The target is a DUF3990 domain-containing protein from Enterobacteriaceae.

Target sequence: MRIYHGSRALFDSFEPLFFGTGEGTGLAFWFIDNFDGADYHAHMISRLPVHTPRVYTCEFPDHLPVADLDASLSSQPKILERLWDTLPVELAFELPTEGRNWGTHLLTRWAVLSGKTGENSDLIDLLFSRCGIMGAHNLQGGCGNTRYKGRCTVIFAGAAHHIRILKTQEV

Starting binder sequence: GLTEEEAEEIILEKAKEIFSKYGESTKNLTYESVIETLEKSDSQSPFMTDLAEMVFDILDKVNQ

Folding the sequences together gives this model.
């Protein structure tokens, strides 16, 4: 799977030490499915003379499980089967297989059952640590601003070593 | 254009809306903490993208 990352920094690999603070996505690296979206992001965040906007063209193995949060579970049967096999039985039995709200449903129910706050980091941790799901499409409702179009993909920190950087371009 | 003070006030009010939209805490949110959030993150998340776009669009209007 080809994915693109816009950055103001130079690095050789996606490492957990690069995570920012103050947001629930600090357990994951974010990508978009096209160069232009990553290019836009790189320029938008490169505001100081020390910044150099860059696009990282990356590959993530197609056989590793990545869930689509904007599609029904019935349309992604391998993800559905994995969730049924690995979730606590209480969550597995109530999991909605139709509609596009299964991620929100799962997060809400997991927060209640586990005493968590119901932030996206709780969903990321559940999906990765319990279910072995390596990433997600359309977390946070996808790339929704008017200047930045495409499918967002997040790769969870524990799967980051599977990300291969194919090319780094100053833009 | 906007003055720096006007821009900071508008940014803070809109940042509260964006933080709430994405389920992020607005507790003790200030202009300075919004800017710190942007400076500490290289994230392409929808939350950070929406926030950065709003902030930089407004800052670009200062004294225009």
């Amino acid at each position: 799977m080809r994915i693109y990352h816009g950055s103001r920094a130079l690095f050789d690999s996606f490492e957990p030490l690069f995570f920012g603070t103050g947001e629930g996505t600090g357990l994951a690296f974010w990508f978009i499915d096209n160069f232009d979206g990553a290019d836009y992001h790189a320029h938008m965040i490169s505001r100081l003379p020390v910044h150099t906007p860059r696009v990282y063209t990356c590959e993530f193995p197609d056989h590793l499980p990545v869930a689509d949060l904007d599609a029904s579970l019935s349309s992604q049967p391998k993800i559905l089967e994995r969730l049924w096999d690995t979730l606590p039985v209480e969550l597995a039995f109530e999991l909605p297989t139709e509609g596009r709200n299964w991620g929100t449903h799962l997060l809400t129910r997991w927060a209640v059952l586990s005493g968590k706050t119901g932030e996206n980091s709780d969903l990321i941790d559940l999906l990765f640590s319990r279910c072995g799901i390596m990433g997600a499409h359309n977390l946070q409702g996808g790339c929704g601003n008017t200047r930045y179009k495409g499918r967002c993909t997040v790769i969870f920190a524990g799967a980051a070593h599977h990300i291969r950087i194919l090319k780094t371009q100053e833009v | 254009g906007l003055t720096e003070e006007e821009a900071e006030e508008i940014i803070l009010e809109k940042a509260k809306e964006i933080f709430s939209k994405y389920g992020e805490s607005t507790k003790n949110l200030t202009y300075e903490s919004v800017i710190e959030t942007l400076e500490k993150s290289d994230s392409q998340s929808p939350f950070m993208t929406d926030l950065a776009e709003m902030v930089f669009d407004i800052l670009d209007k200062v004294n225009q």

All structures and binding effects described here are computed predictions, not experimental observations.

With Pro46Gln, the binder likely ranks below the parent sequence, which for this first step is the starting design. Position 46 is in the binder's third helix. Neither version docks in a reliable pose, so no contacts can explain the drop.

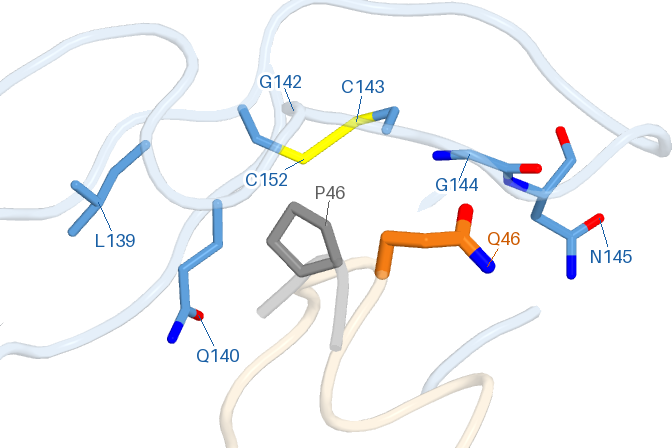
Pro46Gln near target Gln140, Gly142 and Cys152, with the old side chain in gray, the new one in orange and target residues in blue. Only one of the repeated predictions is pictured each time, with dashes for its possible hydrogen bonds; some don't hold up in repeat predictions, and the text doesn't count them.

The Gln44Pro mutant should bind less avidly than the parent sequence. Proline stiffens the binder loop before the third helix and removes a hydrogen-bonding side chain, but both poses are too uncertain to show whether either matters.

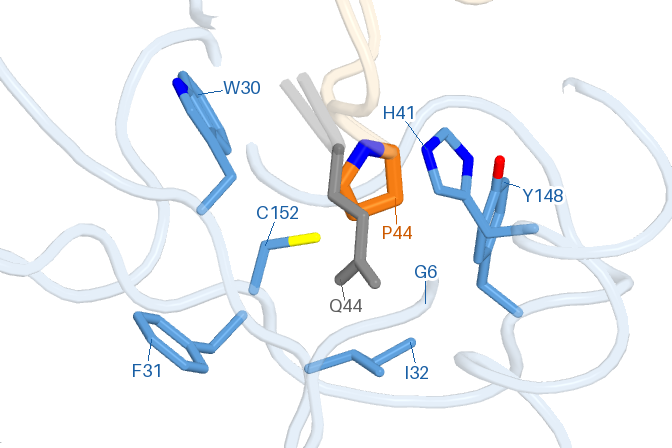
Gln44Pro near target Gly6, Trp30 and His41.

In this model, Gln44Leu/Met48Gln appears to leave the binder worse at binding the target. The loop loses a polar group and the third helix gains one. Docking remains uncertain, and this step cannot separate the two replacements.

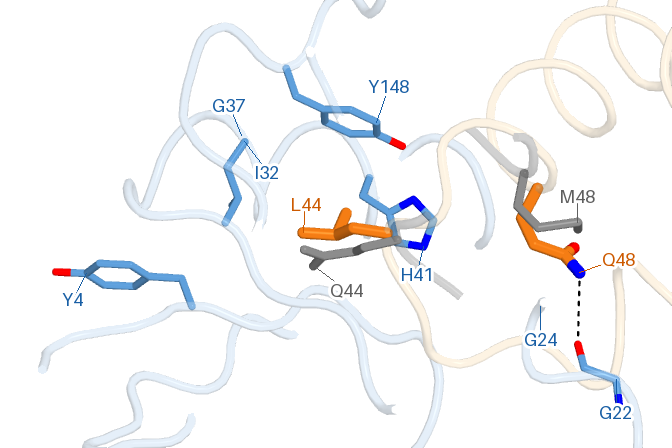
Gln44Leu/Met48Gln near target Tyr4, Gly24 and His41.

On its own, Gln44Leu is also predicted to weaken the interaction, again without a dependable pose. Losing the glutamine is therefore costly even with Met48 in place, while the effect of Met48Gln stays unknown.

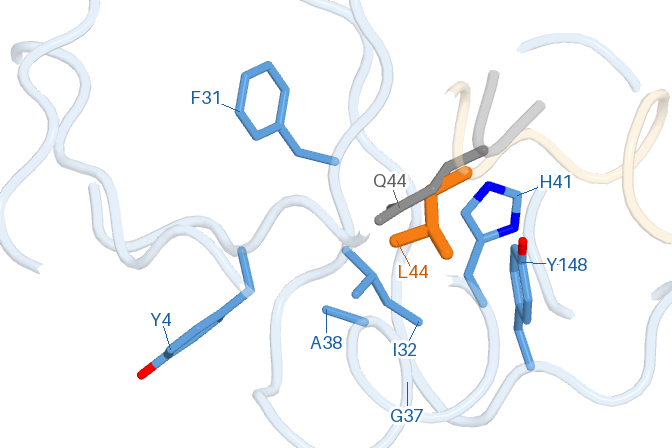
Gln44Leu near target Tyr4, Ala38 and His41.

With Thr49Met, the binder likely ranks above the parent sequence. A well-defined pose now emerges, in which Met49, in the third helix, rests against target His41, Met44 and Tyr148. Methionine is longer and less polar than threonine and suits a helix better, so it plausibly reaches a nonpolar patch that anchors the binder. Thr49Met is carried forward.

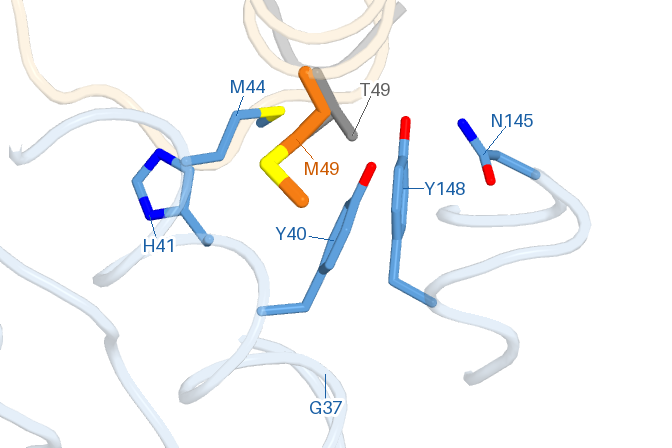
Thr49Met near target His41, Met44 and Tyr148.

The Ser45Tyr mutant should bind far less avidly than the parent sequence. Binder Ser45, at the end of the loop, lies against target Trp30, and with tyrosine the pose becomes unreliable. There may be too little room for a second large ring.

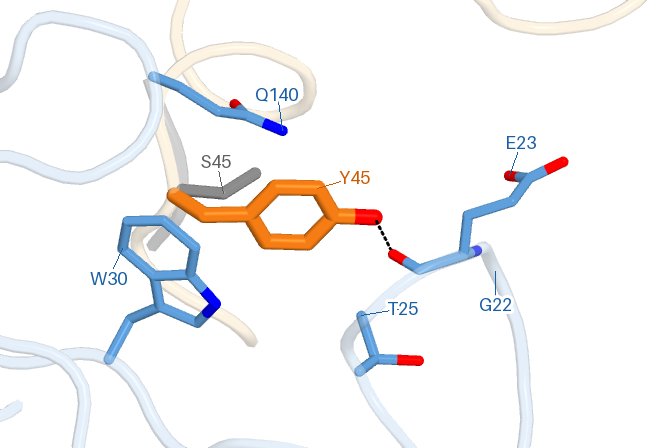
Ser45Tyr near target Glu23, Trp30 and Gln140.

In this model, Ser45Ile appears to leave the binder much worse at binding, and it too unsettles the pose. Aromatic and branched side chains both fare badly beside target Trp30, which suggests a need for something small. Serine also often caps the start of a helix, a role neither replacement fills well.

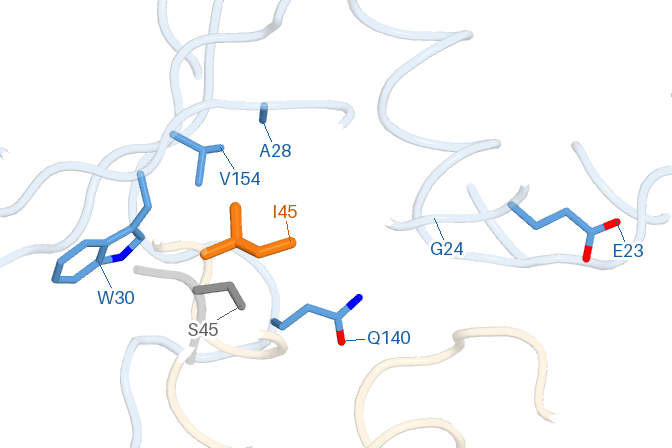
Ser45Ile near target Glu23, Trp30 and Gln140.

Asp50Glu is predicted to leave the interaction about as it is. In the third helix, Asp50 only grazes target Asn145 and Tyr148, and Glu50 grazes Asn145 and Thr146. Binder Glu53 meanwhile trades its hydrogen bond to target Asn145 for one to the Arg147 backbone and leans on Thr146. The charge is unchanged and these shifts seem to balance, so the parent sequence keeps Asp50.

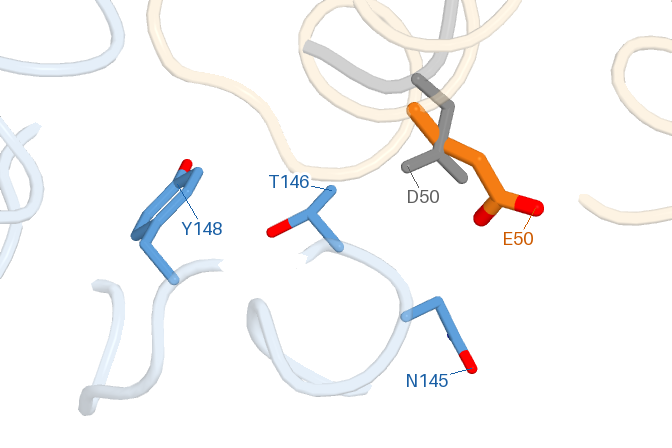
Asp50Glu near target Asn145, Thr146 and Tyr148.

With Pro46Met, the binder likely ranks far below the parent sequence. Binder Pro46 nestles among target Trp30, Gln140, Gly142 and Cys152, whereas the methionine version has no clear docking position. Together with the earlier glutamine result, this suggests that a compact, rigid ring fits here better than a long, flexible chain of either polarity.

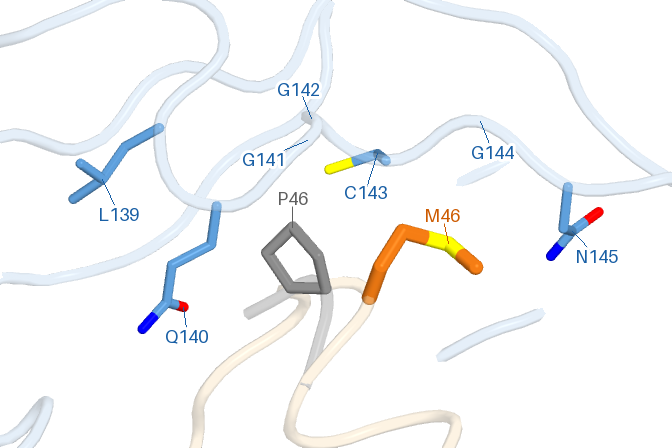
Pro46Met near target Gln140, Gly142 and Cys143.

The Tyr22Phe/Asp42Lys mutant should bind much less avidly than the parent sequence. Tyr22, in the binder's first helix, sits against target Gln140. In the binder loop, Asp42 hydrogen-bonds to target Ser7, touches Arg8 and bonds through its backbone to His41. The mutant has no trustworthy pose. Placing a positive charge near Arg8 is a plausible cause, but the loss of the tyrosine hydroxyl cannot be ruled out.

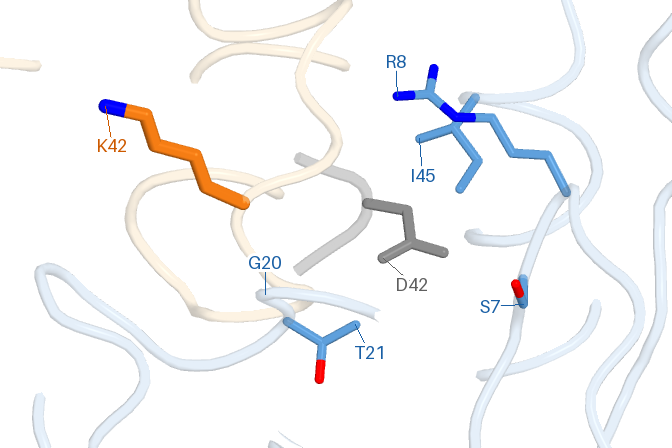
Asp42Lys near target Ser7 and Arg8, with the variant laid onto the earlier design's pose.

In this model, Leu38Tyr appears to leave the binder better at binding. Leu38, in the second helix, engages the target through a backbone hydrogen bond to Arg8. Tyr38 lies against target Ile45 and hydrogen-bonds to the backbone of target Met44, so the gain may come from a ring that covers nonpolar surface while carrying a polar tip.

Other contacts shift too. Binder Gln44 gains contact with target Ala38, and binder Met49 leaves target Met44 and Tyr148 for Cys143. Binder Glu53 gives up its bond to target Asn145 and settles against Tyr40. Leu38Tyr joins the parent sequence.

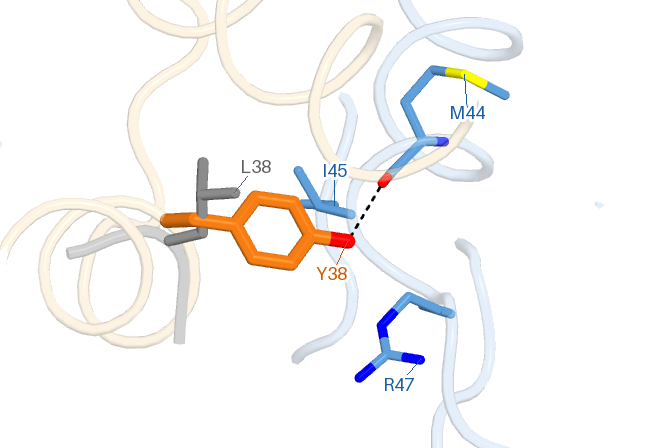
Leu38Tyr near target Met44, Ile45 and Arg47.

Glu39Leu is predicted to weaken the interaction greatly. Binder Glu39, in the second helix, hydrogen-bonds to target Arg8 through its backbone, and with leucine the pose is no longer dependable. Leucine has the same backbone groups, so that contact does not explain the loss.

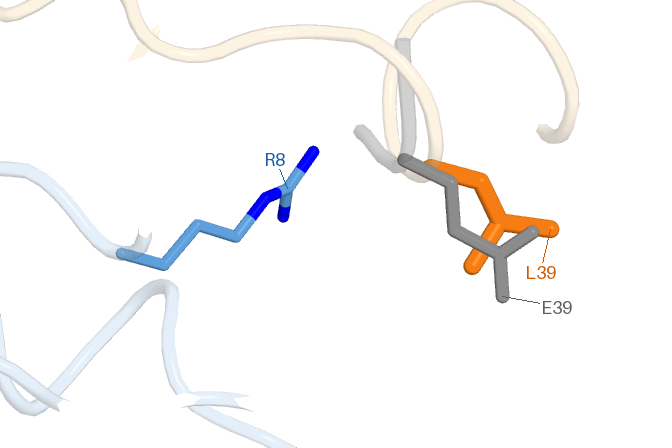
Glu39Leu near target Arg8.

With Gln44Gly, the binder likely ranks far below the parent sequence. Binder Gln44 hydrogen-bonds to the backbone of target Tyr4 and Gly6 and is surrounded by His5, Trp30, Ala38 and His41. Glycine has no side chain to fill that pocket or make those bonds, and it loosens the loop, which may be why the pose falls apart.

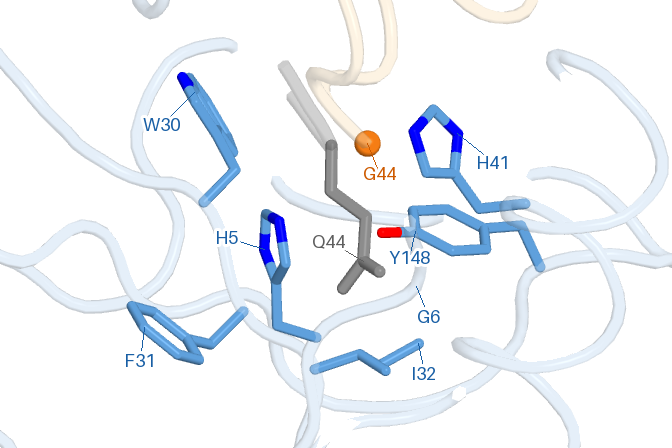
Gln44Gly near target His5, Gly6, Trp30 and His41.

The Asp42Leu mutant should bind far less avidly than the parent sequence. Binder Asp42 now hydrogen-bonds to target Ser7 and touches target Phe19, while the leucine version docks unreliably. Leucine is similar in size but cannot accept a side-chain hydrogen bond, so the carboxylate probably matters. That reading also fits the earlier lysine variant.

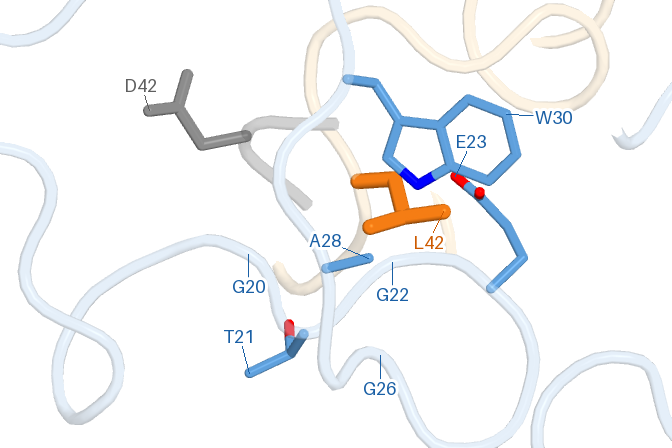
Asp42Leu near target Thr21, Glu23 and Trp30, with the variant laid onto the earlier design's pose.

In this model, Gln44Trp appears to leave the binder much worse at binding, with no settled pose. Tryptophan offers ample surface but is unlikely to reproduce glutamine's bonds to the target backbone at Tyr4 and Gly6. Proline, leucine, glycine and tryptophan differ widely in size, yet all lack the side-chain amide, which points to that group as the requirement.

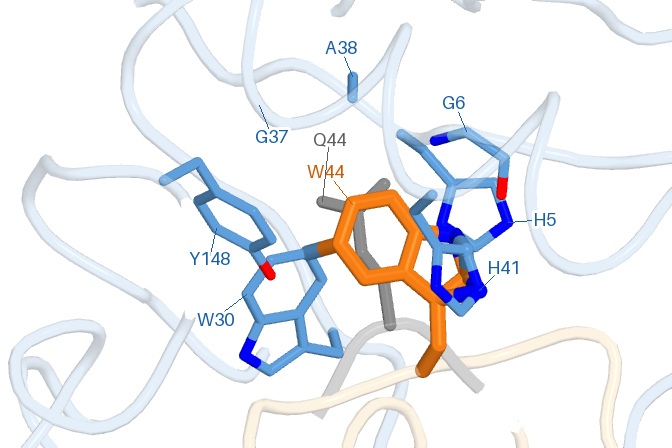
Gln44Trp near target His5, Gly6, Trp30 and His41.

Glu24Tyr is predicted to strengthen the interaction. Glu24, in the loop after the binder's first helix, makes no lasting contact with the target, whereas Tyr24 hydrogen-bonds to target Gln140. The new bond may account for the gain, perhaps helped by removing a negative charge near target Glu23. Glu24Tyr is carried forward.

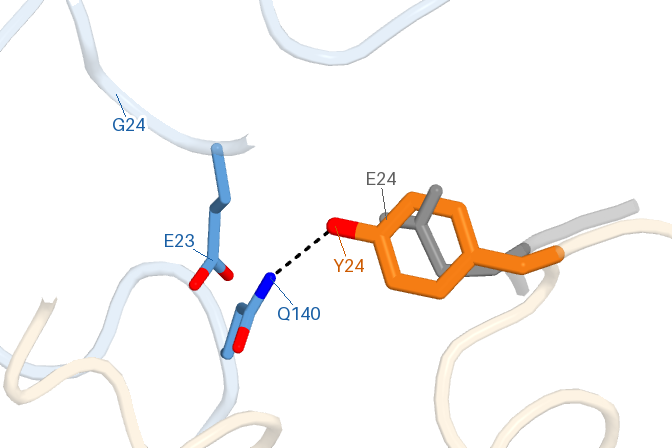
Glu24Tyr near target Glu23, Gly24 and Gln140.

With Met49Asp/Leu59Phe, the binder likely ranks far below the parent sequence. Both positions are in the third helix, where Met49 rests on target His41 and Cys143, and Leu59 on target Arg47. The mutant loses its defined pose. A short, charged aspartate would be a poor substitute for methionine's packing, but the bulkier phenylalanine could also contribute.

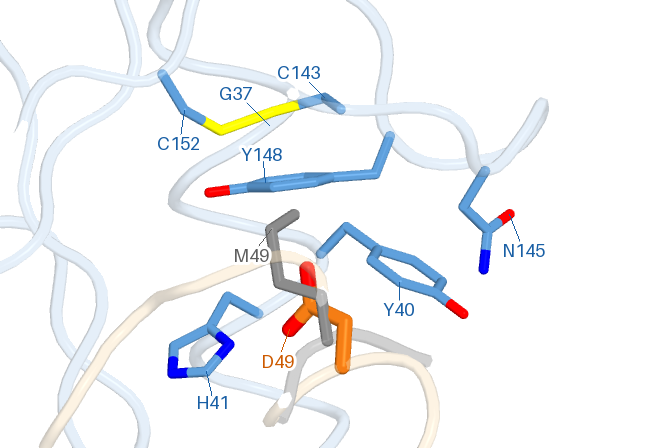
Met49Asp near target His41, Cys143 and Tyr148.

The Met48Asn mutant should bind much less avidly than the parent sequence. Binder Met48 only brushes target Glu23 and His41, and Asn48 brushes His41 alone. Elsewhere, binder Tyr38 loses its backbone hydrogen bond to target Arg8, and binder Ser45 loses its bond to target Glu23. Methionine may therefore help hold the neighboring parts of the binder in place, something that asparagine, shorter and less suited to a helix, does poorly.

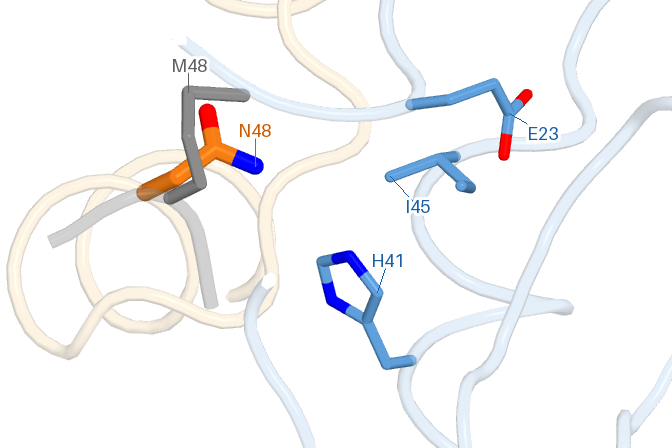
Met48Asn near target Glu23, His41 and Ile45.

In this model, Phe19Tyr/Glu39Leu appears to leave the binder better at binding. Position 19, in the first helix, has no persistent target contact with either residue. Leu39 keeps the backbone bond to target Arg8 and adds nonpolar contact with target Leu48. Binder Met48 now rests on target Glu23, while binder Tyr38 loses contact with target Ile45.

Glu39Leu alone was strongly unfavorable before the parent sequence acquired Tyr24. Its effect thus seems to depend on Tyr19, Tyr24 or both, and neither replacement in this step can take sole credit. Both are kept.

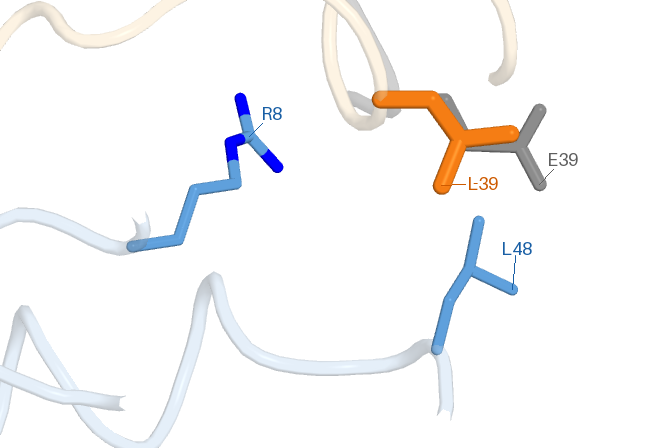
Glu39Leu near target Arg8 and Leu48.

The best design overall carries Phe19Tyr/Glu24Tyr/Leu38Tyr/Glu39Leu/Thr49Met. It is predicted to bind far better than the starting design, and its interface is modelled with confidence.

Final binder sequence: GLTEEEAEEIILEKAKEIYSKYGYSTKNLTYESVIETYLKSDSQSPFMMDLAEMVFDILDKVNQ

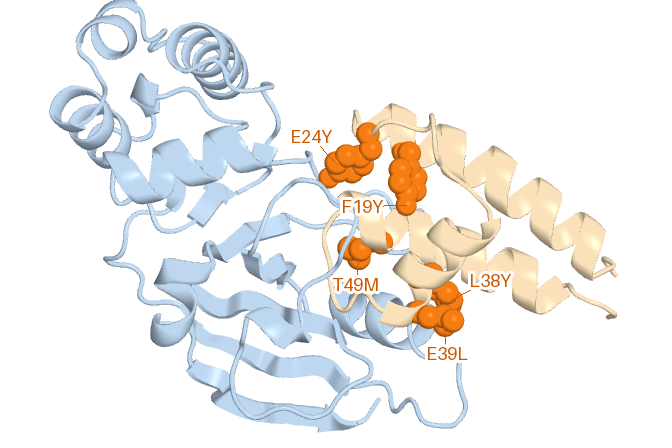
The whole final complex, with the target in pale blue, the binder in pale orange and side chains that differ from the start as orange spheres.

Against this target, the predictions favor an interface centered on binder positions 42 to 46. They call for aspartate at 42 to hydrogen-bond with target His5 and Ser7, and glutamine at 44 to reach the target backbone at Tyr4 and Gly6. Serine at 43 and 45 bonds to target Glu23, and the small Ser45 and rigid Pro46 fit against target Trp30.

Along the third helix, the predictions favor methionine at 48 and at 49, the latter against target His41 and Cys143. Binder Ala52, Phe56 and Leu59 extend this face over target Met44 and Arg47, and binder Glu53 bonds to target Tyr40. Position 50 tolerates either acidic residue. Around this core, tyrosines that can both pack and hydrogen-bond do well, at 38 beside target Met44 and Arg47, and at 24 beside target Glu23 and Gln140. Leucine at 39, against target Leu48, is supported only in the company of binder Tyr19 and Tyr24.

The predictions argue against replacing binder Asp42, Gln44 or Pro46, adding bulk at 45, or putting a short polar residue at 48. Lysine at 42 and aspartate at 49 also look risky, though each was tried only alongside another replacement.